Scientist: The target is a DUF4242 domain-containing protein from Actinomycetes: MSLYLYELVPTEGRAEAAIKAFGDAVVAAGGELIESQVTTGGTRVFAIAEFDACRPAQLESASLDVAEIVGPNEVRLVGAELDQIKATRPEAGYLVEWDIPDTIDMETYLARKKANSPKYADVPEVSFLRTYVREDMDKCLCFYNAPDEAAVVRAREVVSTPIDRLHSLEG

The starting nanobody is: QLQLVESGGGLVQAGGSLRLSCTASGSSDGMGWFRQGPGKEREFVAVIYFDDGSTYYVDSVKGRFTISRDNAKNTLYLQMNSLKSEDTAVYYCAASRNRFSFGNAYWGKGTRVTVSS

Predicted structure:
Amino acid sequence: MSLYLYELVPTEGRAEAAIKAFGDAVVAAGGELIESQVTTGGTRVFAIAEFDACRPAQLESASLDVAEIVGPNEVRLVGAELDQIKATRPEAGYLVEWDIPDTIDMETYLARKKANSPKYADVPEVSFLRTYVREDMDKCLCFYNAPDEAAVVRAREVVSTPIDRLHSLEG
Amino acid sequence: QLQLVESGGGLVQAGGSLRLSCTASGSSDGMGWFRQGPGKEREFVAVIYFDDGSTYYVDSVKGRFTISRDNAKNTLYLQMNSLKSEDTAVYYCAASRNRFSFGNAYWGKGTRVTVSS
């Protein structure tokens, strides 16, 4: 079993319909929808699905009535346990994307994360929840709860990790 | 609740050594030391992760400080050698049940270290 990231660009006003269609397609293909997170305004959906390794569904934008679909891209969950995510289905308030430099491999990425993790103690108002990092090292997705976007920016500065895109998420 | 009790602080002359201890009342995924010097903000000093034993240090203490633990006693140590006046601080033990975040860490009360010149 492996985790796969899909990103959807819904037709305006149709994010909920896109998520339902995506979830139905995942189940029909023998997978499990782990989570879906919608950016404020319904402009993008970040979804994680579990499939047998090397067998993720190939999905077409026309079949889901979305403007665009990106994925499947294999990801690794870091900083949380998959069983806990499945059991609690935890909400997240913010998502940060970082486009990982070509010079950083997975071993280096994880070591940097462990080295910087203690520094979150200096921003106790921010909760780091979990990361999905693409296995091809293209980018990572870091999920947070925080009182506002400025707090997320402070947290990323404190742990010395860039922000390429910062999204507020709808519950 | 996870409770942490530090000990081992005191007055020591520059160049000397001191060993701090922190006993935890329960399990965690990692433990570390932080310090707050006079008129300064709290800073990270060292951490040890329990899954693989990896350790990380702030650059200013590398080669002088060693973090370790005794799993049987649930006790964290910080061996501090070649102490400098800038090491003067209250040292805090911290523990986290998420090795990728200390934002909701458990904290001890601190133990004072004074390095005389």
């Amino acid at each position: 079993m492996s985790l796969y990231l899909y990103e959807l660009v819904p037709t305006e006003g149709r994010a909920e319909a896109a998520i339902k269609a995506f979830g139905d397609a995942v189940v029909a293909a023998g997978g499990e929808l782990i989570e879906s997170q919608v950016t404020t305004g319904g402009t993008r959906v970040f979804a994680i699905a579990e499939f047998d390794a090397c067998r993720p569904a190939q999905l077409e934008s026309a079949s889901l009535d979305v403007a665009e679909i990106v994925g499947p891209n294999e990801v690794r969950l870091v900083g949380a346990e998959l069983d806990q995510i499945k059991a609690t289905r935890p909400e997240a308030g913010y998502l940060v994307e970082w486009d990982i430099p070509d010079t950083i491999d997975m071993e280096t990425y994880l070591a940097r994360k462990k080295a910087n993790s203690p520094k979150y103690a200096d921003v106790p108002e921010v909760s780091f929840l979990r990361t999905y990092v693409r296995e091809d090292m293209d980018k990572c997705l870091c999920f947070y709860n925080a009182p506002d976007e400025a707090a997320v920016v402070r947290a990323r500065e404190v742990v010395s990790t860039p922000i390429d895109r910062l999204h507020s998420l709808e519950g | 609740q996870l409770q942490l009790v530090e000990s081992g602080g005191g007055l020591v002359q520059a160049g000397g050594s001191l060993r701090l201890s922190c006993t935890a009342s329960g399990s965690s995924d990692g433990m570390g030391w932080f310090r707050q010097g006079p008129g300064k903000e709290r800073e990270f000093v060292a951490v040890i992760y329990f899954d693989d034993g990896s350790t990380y240090y702030v650059d200013s203490v590398k080669g002088r400080f060693t973090i370790s633990r005794d799993n049987a006693k649930n006790t964290l140590y910080l061996q501090m050698n070649s102490l400098k006046s800038e090491d003067t601080a209250v040292y805090y033990c911290a523990a986290s049940r998420n090795r990728f975040s200390f934002g909701n860490a458990y904290w001890g009360k601190g133990t004072r270290v004074t390095v005389s010149s």

All structures and binding outcomes here are computed predictions rather than measurements.

Numbering each chain sequentially, the first variant makes binder replacements N98→G and S101→R. N98 hydrogen-bonds to the backbone of target G79, while S101 bonds through its backbone to target S117 and rests against F128. Is the predicted effect on affinity positive, negative, or null?

Colleague: Essentially null, so the starting design remains the incumbent, our best so far. G98 has no lasting contact, and R101 only grazes target F128 and L129. Several polar contacts disappear, perhaps offset by new packing of binder F44 and F100 against target K119 and S117.

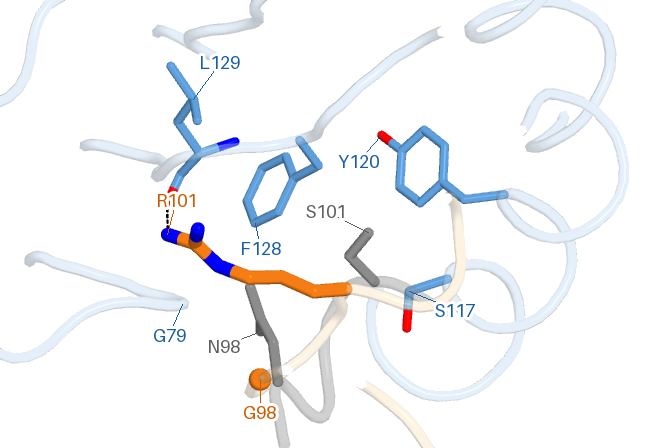
Binder S101→R and N98→G, with old side chains gray, new ones orange, and target G79, S117, Y120, F128 and L129 blue. Each close-up shows one of several predicted models, with close polar atoms joined by dashes; the text counts only contacts that most of the models share.

Scientist: Weaker or stronger in the model: the binder with N98→Q and F102→W? N98 has that bond to target G79, and F102 lies against target P118.

Colleague: Stronger, and it becomes the incumbent. Q98 makes no steady contact, but W102 covers target S117, P118 and A121, and binder S101 now bonds to the backbone of target F128. The larger ring plausibly fits this helical surface better, though the replacements aren't tested separately.

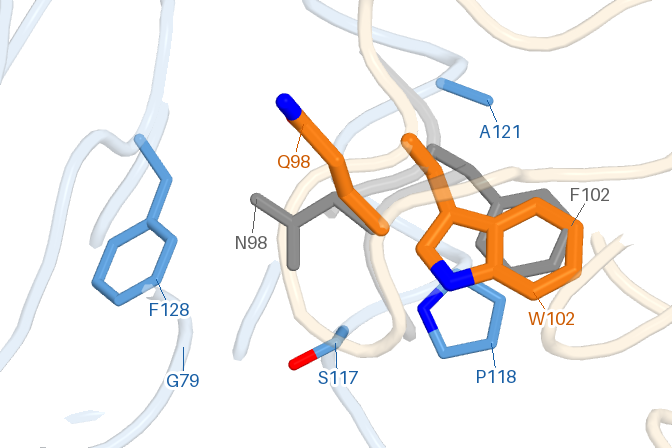
Binder F102→W and N98→Q with target G79, S117, P118, A121 and F128.

Scientist: Next come F100→I and W102→F. F100 touches target V78, G79, K113, K114, S117 and F128, and W102 covers the helical patch. Which better describes the prediction: a stronger binder than the incumbent, or a weaker one?

Colleague: A weaker one. I100 misses target V78 and F128, and F102 reaches only P118. Binder R99 gains packing along target G79 to E81, but that apparently cannot make up for the smaller side chains.

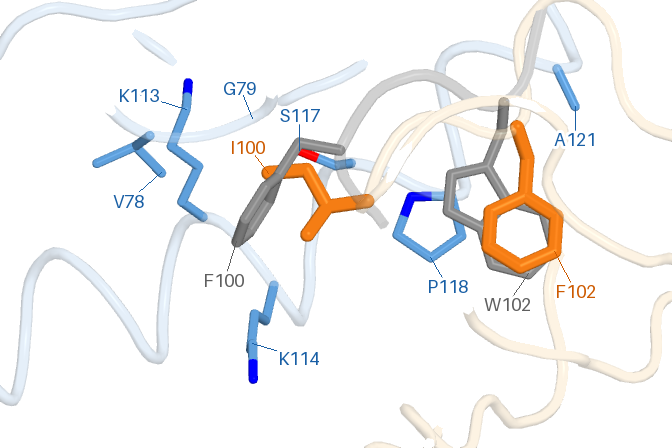
Binder F100→I and W102→F with target V78, G79, K113, K114, S117, P118 and A121.

Scientist: Binder Y49 leans on target K114 and bonds to its backbone, while Y56 lies against target K114 and A115. Is the computed effect of Y49→Q with Y56→R positive, negative, or null?

Colleague: Strongly negative, with no reliable placement on the target. Both rings probably support the lysine's hydrocarbon stem, and arginine may also repel its charged tip.

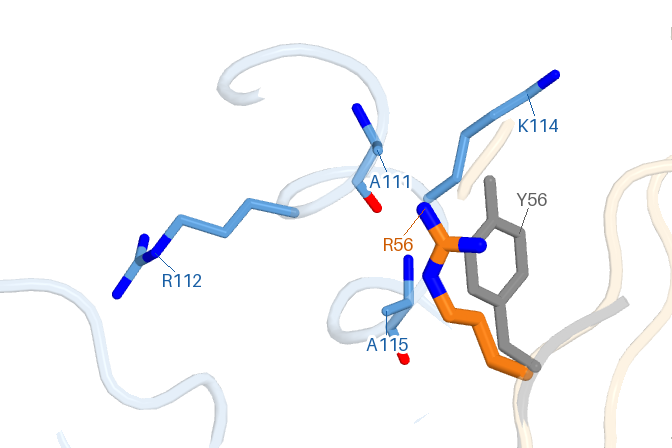
Binder Y56→R, laid onto the earlier design's pose, with target A111, R112, K114 and A115.

Scientist: Binder D52 forms a salt bridge with target K114, and S101 bonds to the backbone of target F128. Weaker or stronger with D52→V and S101→V?

Colleague: Far weaker, by prediction, and the bound arrangement is too uncertain to read. Valine's side chain offers neither charge nor hydrogen bonding, so either loss could matter.

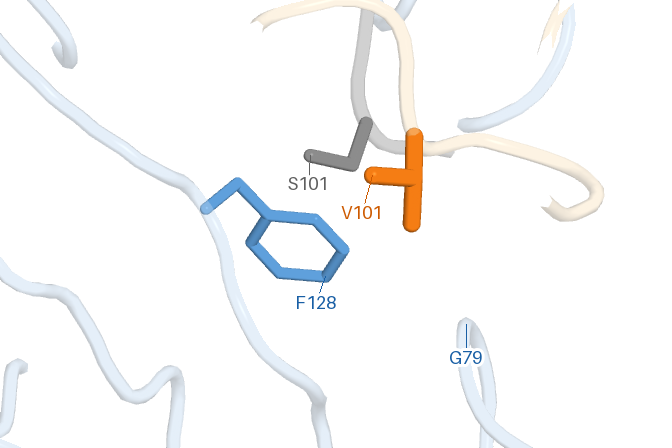
Binder S101→V with target G79 and F128.

Scientist: Take Y56→M and W102→F, changing the rings against target K114 and A115 and around target P118. Is that expected to be a stronger binder than the incumbent, or a weaker one?

Colleague: A much weaker one. M56 keeps target A115 but loses K114, and F102 packs only against P118. New hydrogen bonds appear, including one between the backbones of binder F102 and target S117, but they seem a poor exchange for aromatic coverage.

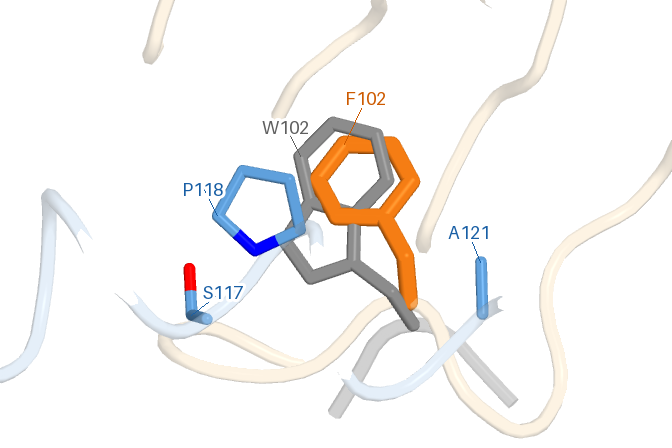
Binder W102→F with target S117, P118 and A121.

Scientist: Now pair W102→F with R99→E. Besides the tryptophan's helix contacts, this alters a positive charge close to target K114. Is the predicted effect positive, negative, or null?

Colleague: About null, so the incumbent stays. E99 just brushes target G79 and F128, and F102 again reaches only P118. Relief of charge repulsion might offset the lost packing in this variant, but no new salt bridge forms.

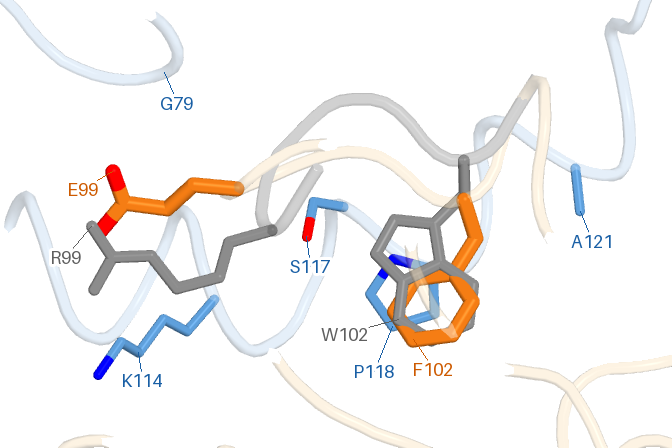
Binder W102→F and R99→E with target G79, K114, S117, P118 and A121.

Scientist: Weaker or stronger: the binder with S54→D and R99→D? S54 hydrogen-bonds to target K114, the same lysine that R99 sits near.

Colleague: Weaker, in the model. D54 forms a salt bridge with target K114, but D99 settles against target G79, near the negative E81. It may simply trade one repulsion for another.

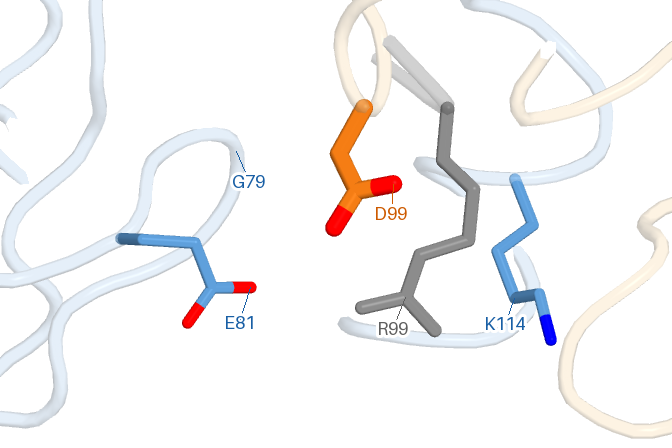
Binder R99→D with target G79, E81 and K114.

Scientist: Consider Y49→T and F100→Y. Y49 holds target K114, and F100 spans from that helix to target V78 and F128. Does the model give a stronger binder than the incumbent, or a weaker one?

Colleague: A far weaker one, without a dependable binding position. Threonine probably lacks the reach of Y49, and the added hydroxyl at 100 may be hard to accommodate. I can't separate those effects.

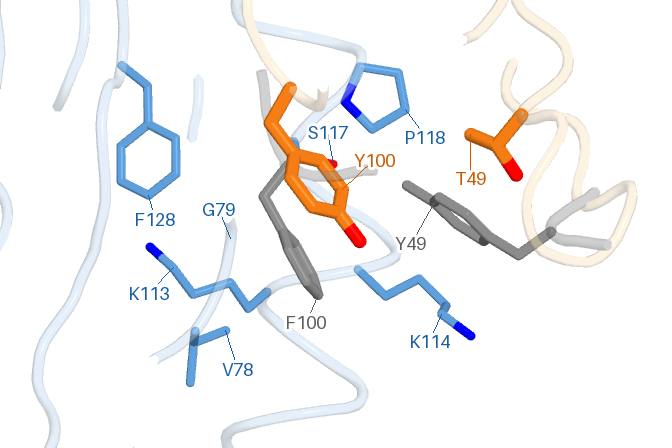
Binder F100→Y and Y49→T with target V78, G79, K113, K114, S117, P118 and F128.

Scientist: Y49→D and Y56→E put acids in place of the tyrosines against target K114. Is the computed effect on affinity positive, negative, or null?

Colleague: Strongly negative, and no convincing complex emerges. Opposite charge alone seems insufficient here. Lysine has a long nonpolar stem, which rings can cover far better than carboxylates.

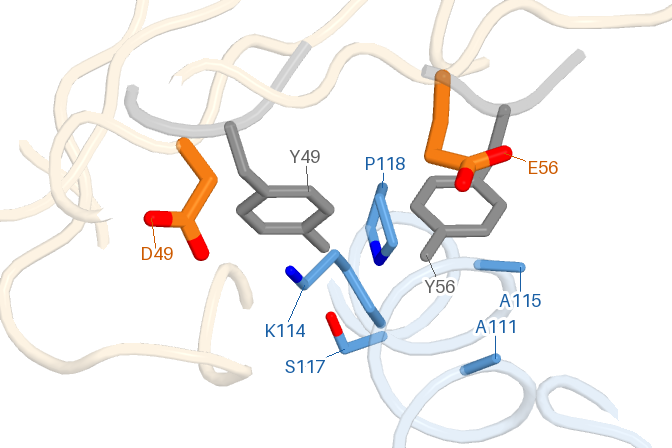
Binder Y56→E and Y49→D with target A111, K114, A115, S117 and P118.

Scientist: Binder Q98 has no steady partner, and S101 bonds to the backbone of target F128. Weaker or stronger with Q98→R and S101→N?

Colleague: Stronger, by prediction, making this the incumbent. N101 keeps the backbone bond, and R98 lightly touches target L129. Binder Y49 and N104 gain hydrogen bonds to target S117 and S127, respectively. These may outweigh the lost links from binder R42 and S54 to target D122 and K114.

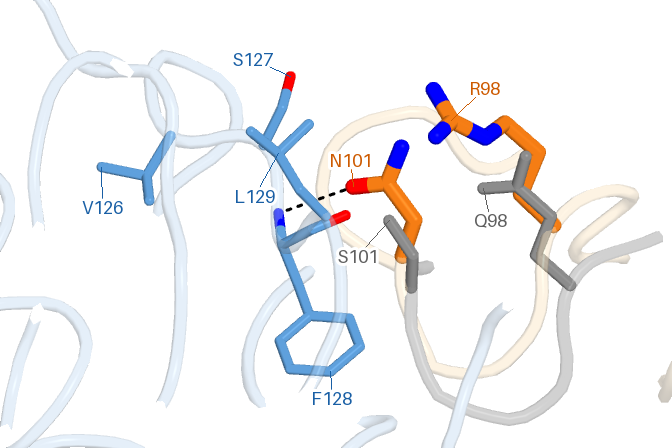
Binder S101→N and Q98→R with target V126, S127, F128 and L129.

Scientist: Next are S28→A and R99→E. S28 has no lasting contact, and R99 now just skims target G79 and F128. Is the variant modelled as a stronger binder or a weaker one?

Colleague: A weaker one. A28 makes no steady contact, and E99 only grazes target K114 and S117. Binder N101 and N104 lose their bonds to target F128 and S127, suggesting that the loop sits less well against that strand.

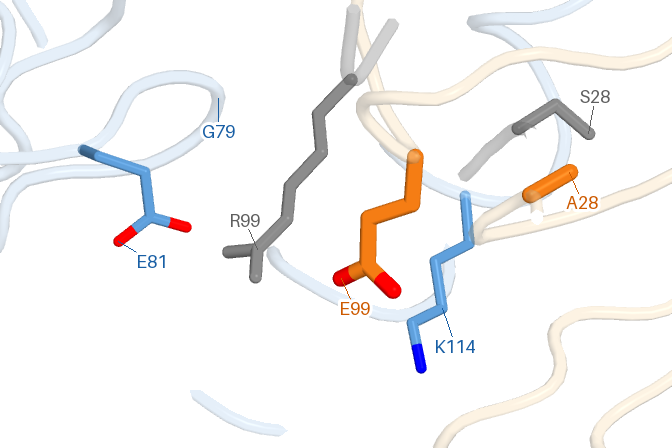
Binder R99→E and S28→A with target G79, E81 and K114.

Scientist: What about D52→L with R99→N, changing a salt-bridge partner of target K114 and that lightly engaged arginine? Is the predicted effect positive, negative, or null?

Colleague: Strongly negative. L52 has no stable contact. N99 packs against target G79 and A80 and bonds to A80's backbone and E81, but binder F100 loses target V78, G79 and K113. The missing salt bridge and ring contacts probably cost more than the new bonds return.

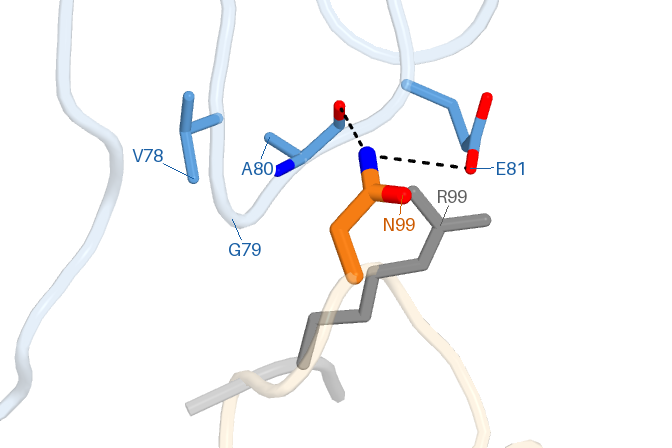
Binder R99→N with target V78, G79, A80 and E81.

Scientist: Weaker or stronger: the binder with D29→S and F50→R? Neither original residue touches the target consistently.

Colleague: Weaker, as computed. Neither new residue does either, so the contacts don't explain the result.

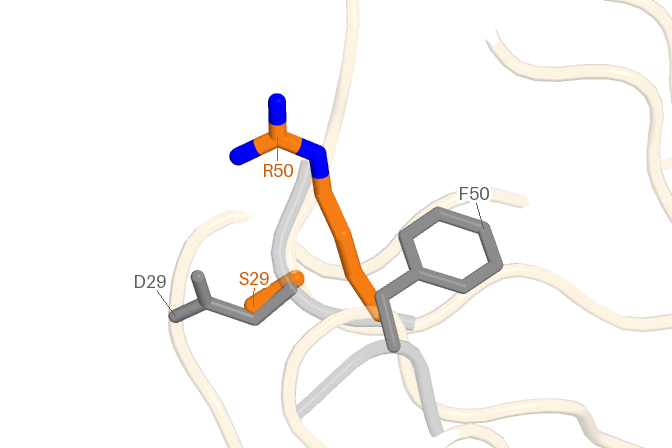
Binder D29→S and F50→R, with no target residue close enough to draw.

Scientist: Binder N101 bonds to the backbone of target F128, and G103 brushes target Y120, A121, V123, P124 and V126. With N101→D and G103→L, is the prediction a stronger binder or a weaker one?

Colleague: A much weaker one, with no trustworthy placement. Leucine may not fit where glycine lies so near the target, and aspartate lacks asparagine's side-chain hydrogen-bond donor. Either could unsettle the loop.

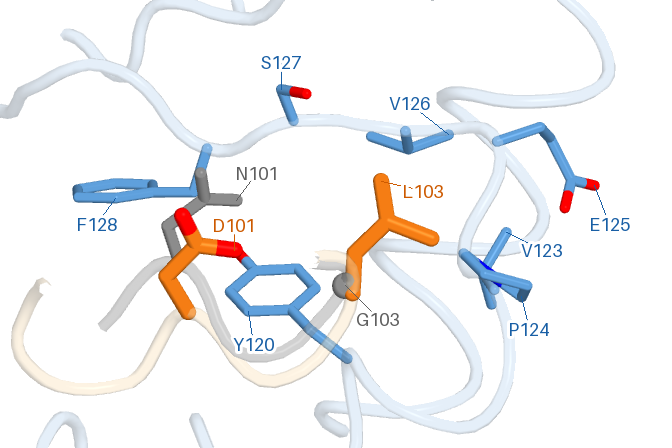
Binder G103→L and N101→D, laid onto the earlier design's pose, with target Y120 and V123 through F128.

Scientist: Now combine S28→A and F50→R, both at positions without steady target contact. Is the modelled effect on affinity positive, negative, or null?

Colleague: Positive, and this becomes the incumbent. Neither new residue engages the target, though binder R98 gains a bond to the backbone of target F128 and binder F44 loses target K119. Each replacement also appears in a variant predicted to be weaker, and the contacts offer no clear reason why this pairing helps.

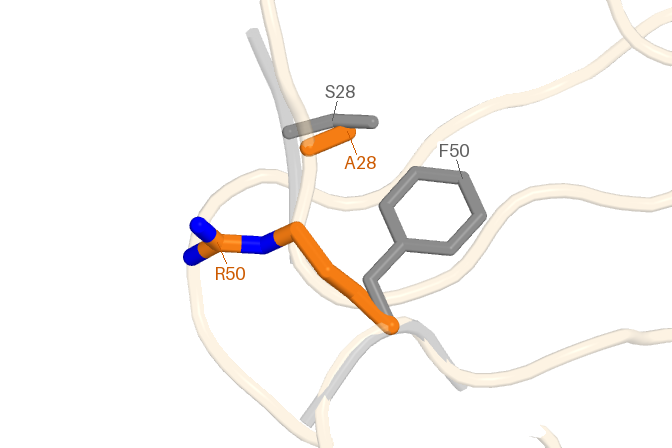
Binder S28→A and F50→R, with no target residue close enough to draw.

Scientist: Weaker or stronger with Y49→F and N101→G? Y49 rests on target K114 and bonds to its backbone and to target S117, while N101 bonds to the backbone of target F128.

Colleague: Far weaker, in the prediction, and the binder's position becomes uncertain. Phenylalanine keeps the ring but drops the hydroxyl, while glycine removes the amide and adds flexibility. Lost hydrogen bonding at either site is a plausible cause.

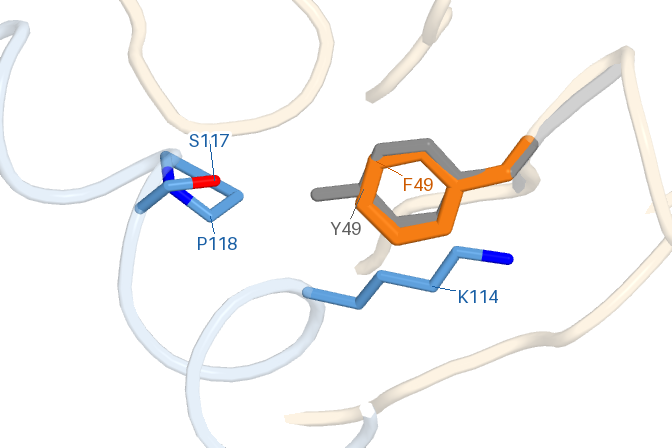
Binder Y49→F, laid onto the earlier design's pose, with target K114, S117 and P118.

Scientist: Which design comes out best overall?

Colleague: The one carrying S28→A, F50→R, N98→R, S101→N and F102→W relative to the start. It is predicted to bind far better than the starting nanobody, with a confidently modelled interface.

Its sequence is: QLQLVESGGGLVQAGGSLRLSCTASGSADGMGWFRQGPGKEREFVAVIYRDDGSTYYVDSVKGRFTISRDNAKNTLYLQMNSLKSEDTAVYYCAASRRRFNWGNAYWGKGTRVTVSS

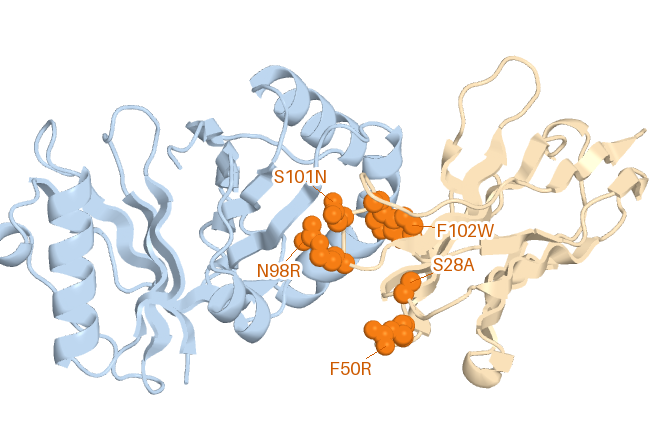
The whole final complex, with the target pale blue, the binder pale orange and side chains that differ from the start as orange spheres.

Scientist: So what does this target want from a binder?

Colleague: The predictions favor surrounding target K114 with both rings and charge: tyrosines at binder 49 and 56, and aspartates at 51 and 52. They favor broad aromatic coverage nearby, with binder F100 reaching from the helix to target V78 and F128, and W102 covering target S117, P118 and Y120. Binder F34, F44, V47 and W107, never varied here, add packing around target P118 and A121. Along the target strand at S127 and F128, the favored design supplies hydrogen bonds from binder R98, N101 and N104.

Because the replacements come in pairs, lessons about single positions remain inferences. Still, the predictions argue against replacing either tyrosine, making binder 52 hydrophobic, shrinking the side chains at 100 and 102, or putting bulk at G103. No variant with an acid at 99 improves on its incumbent, and extra polar contacts don't appear to repay lost aromatic packing.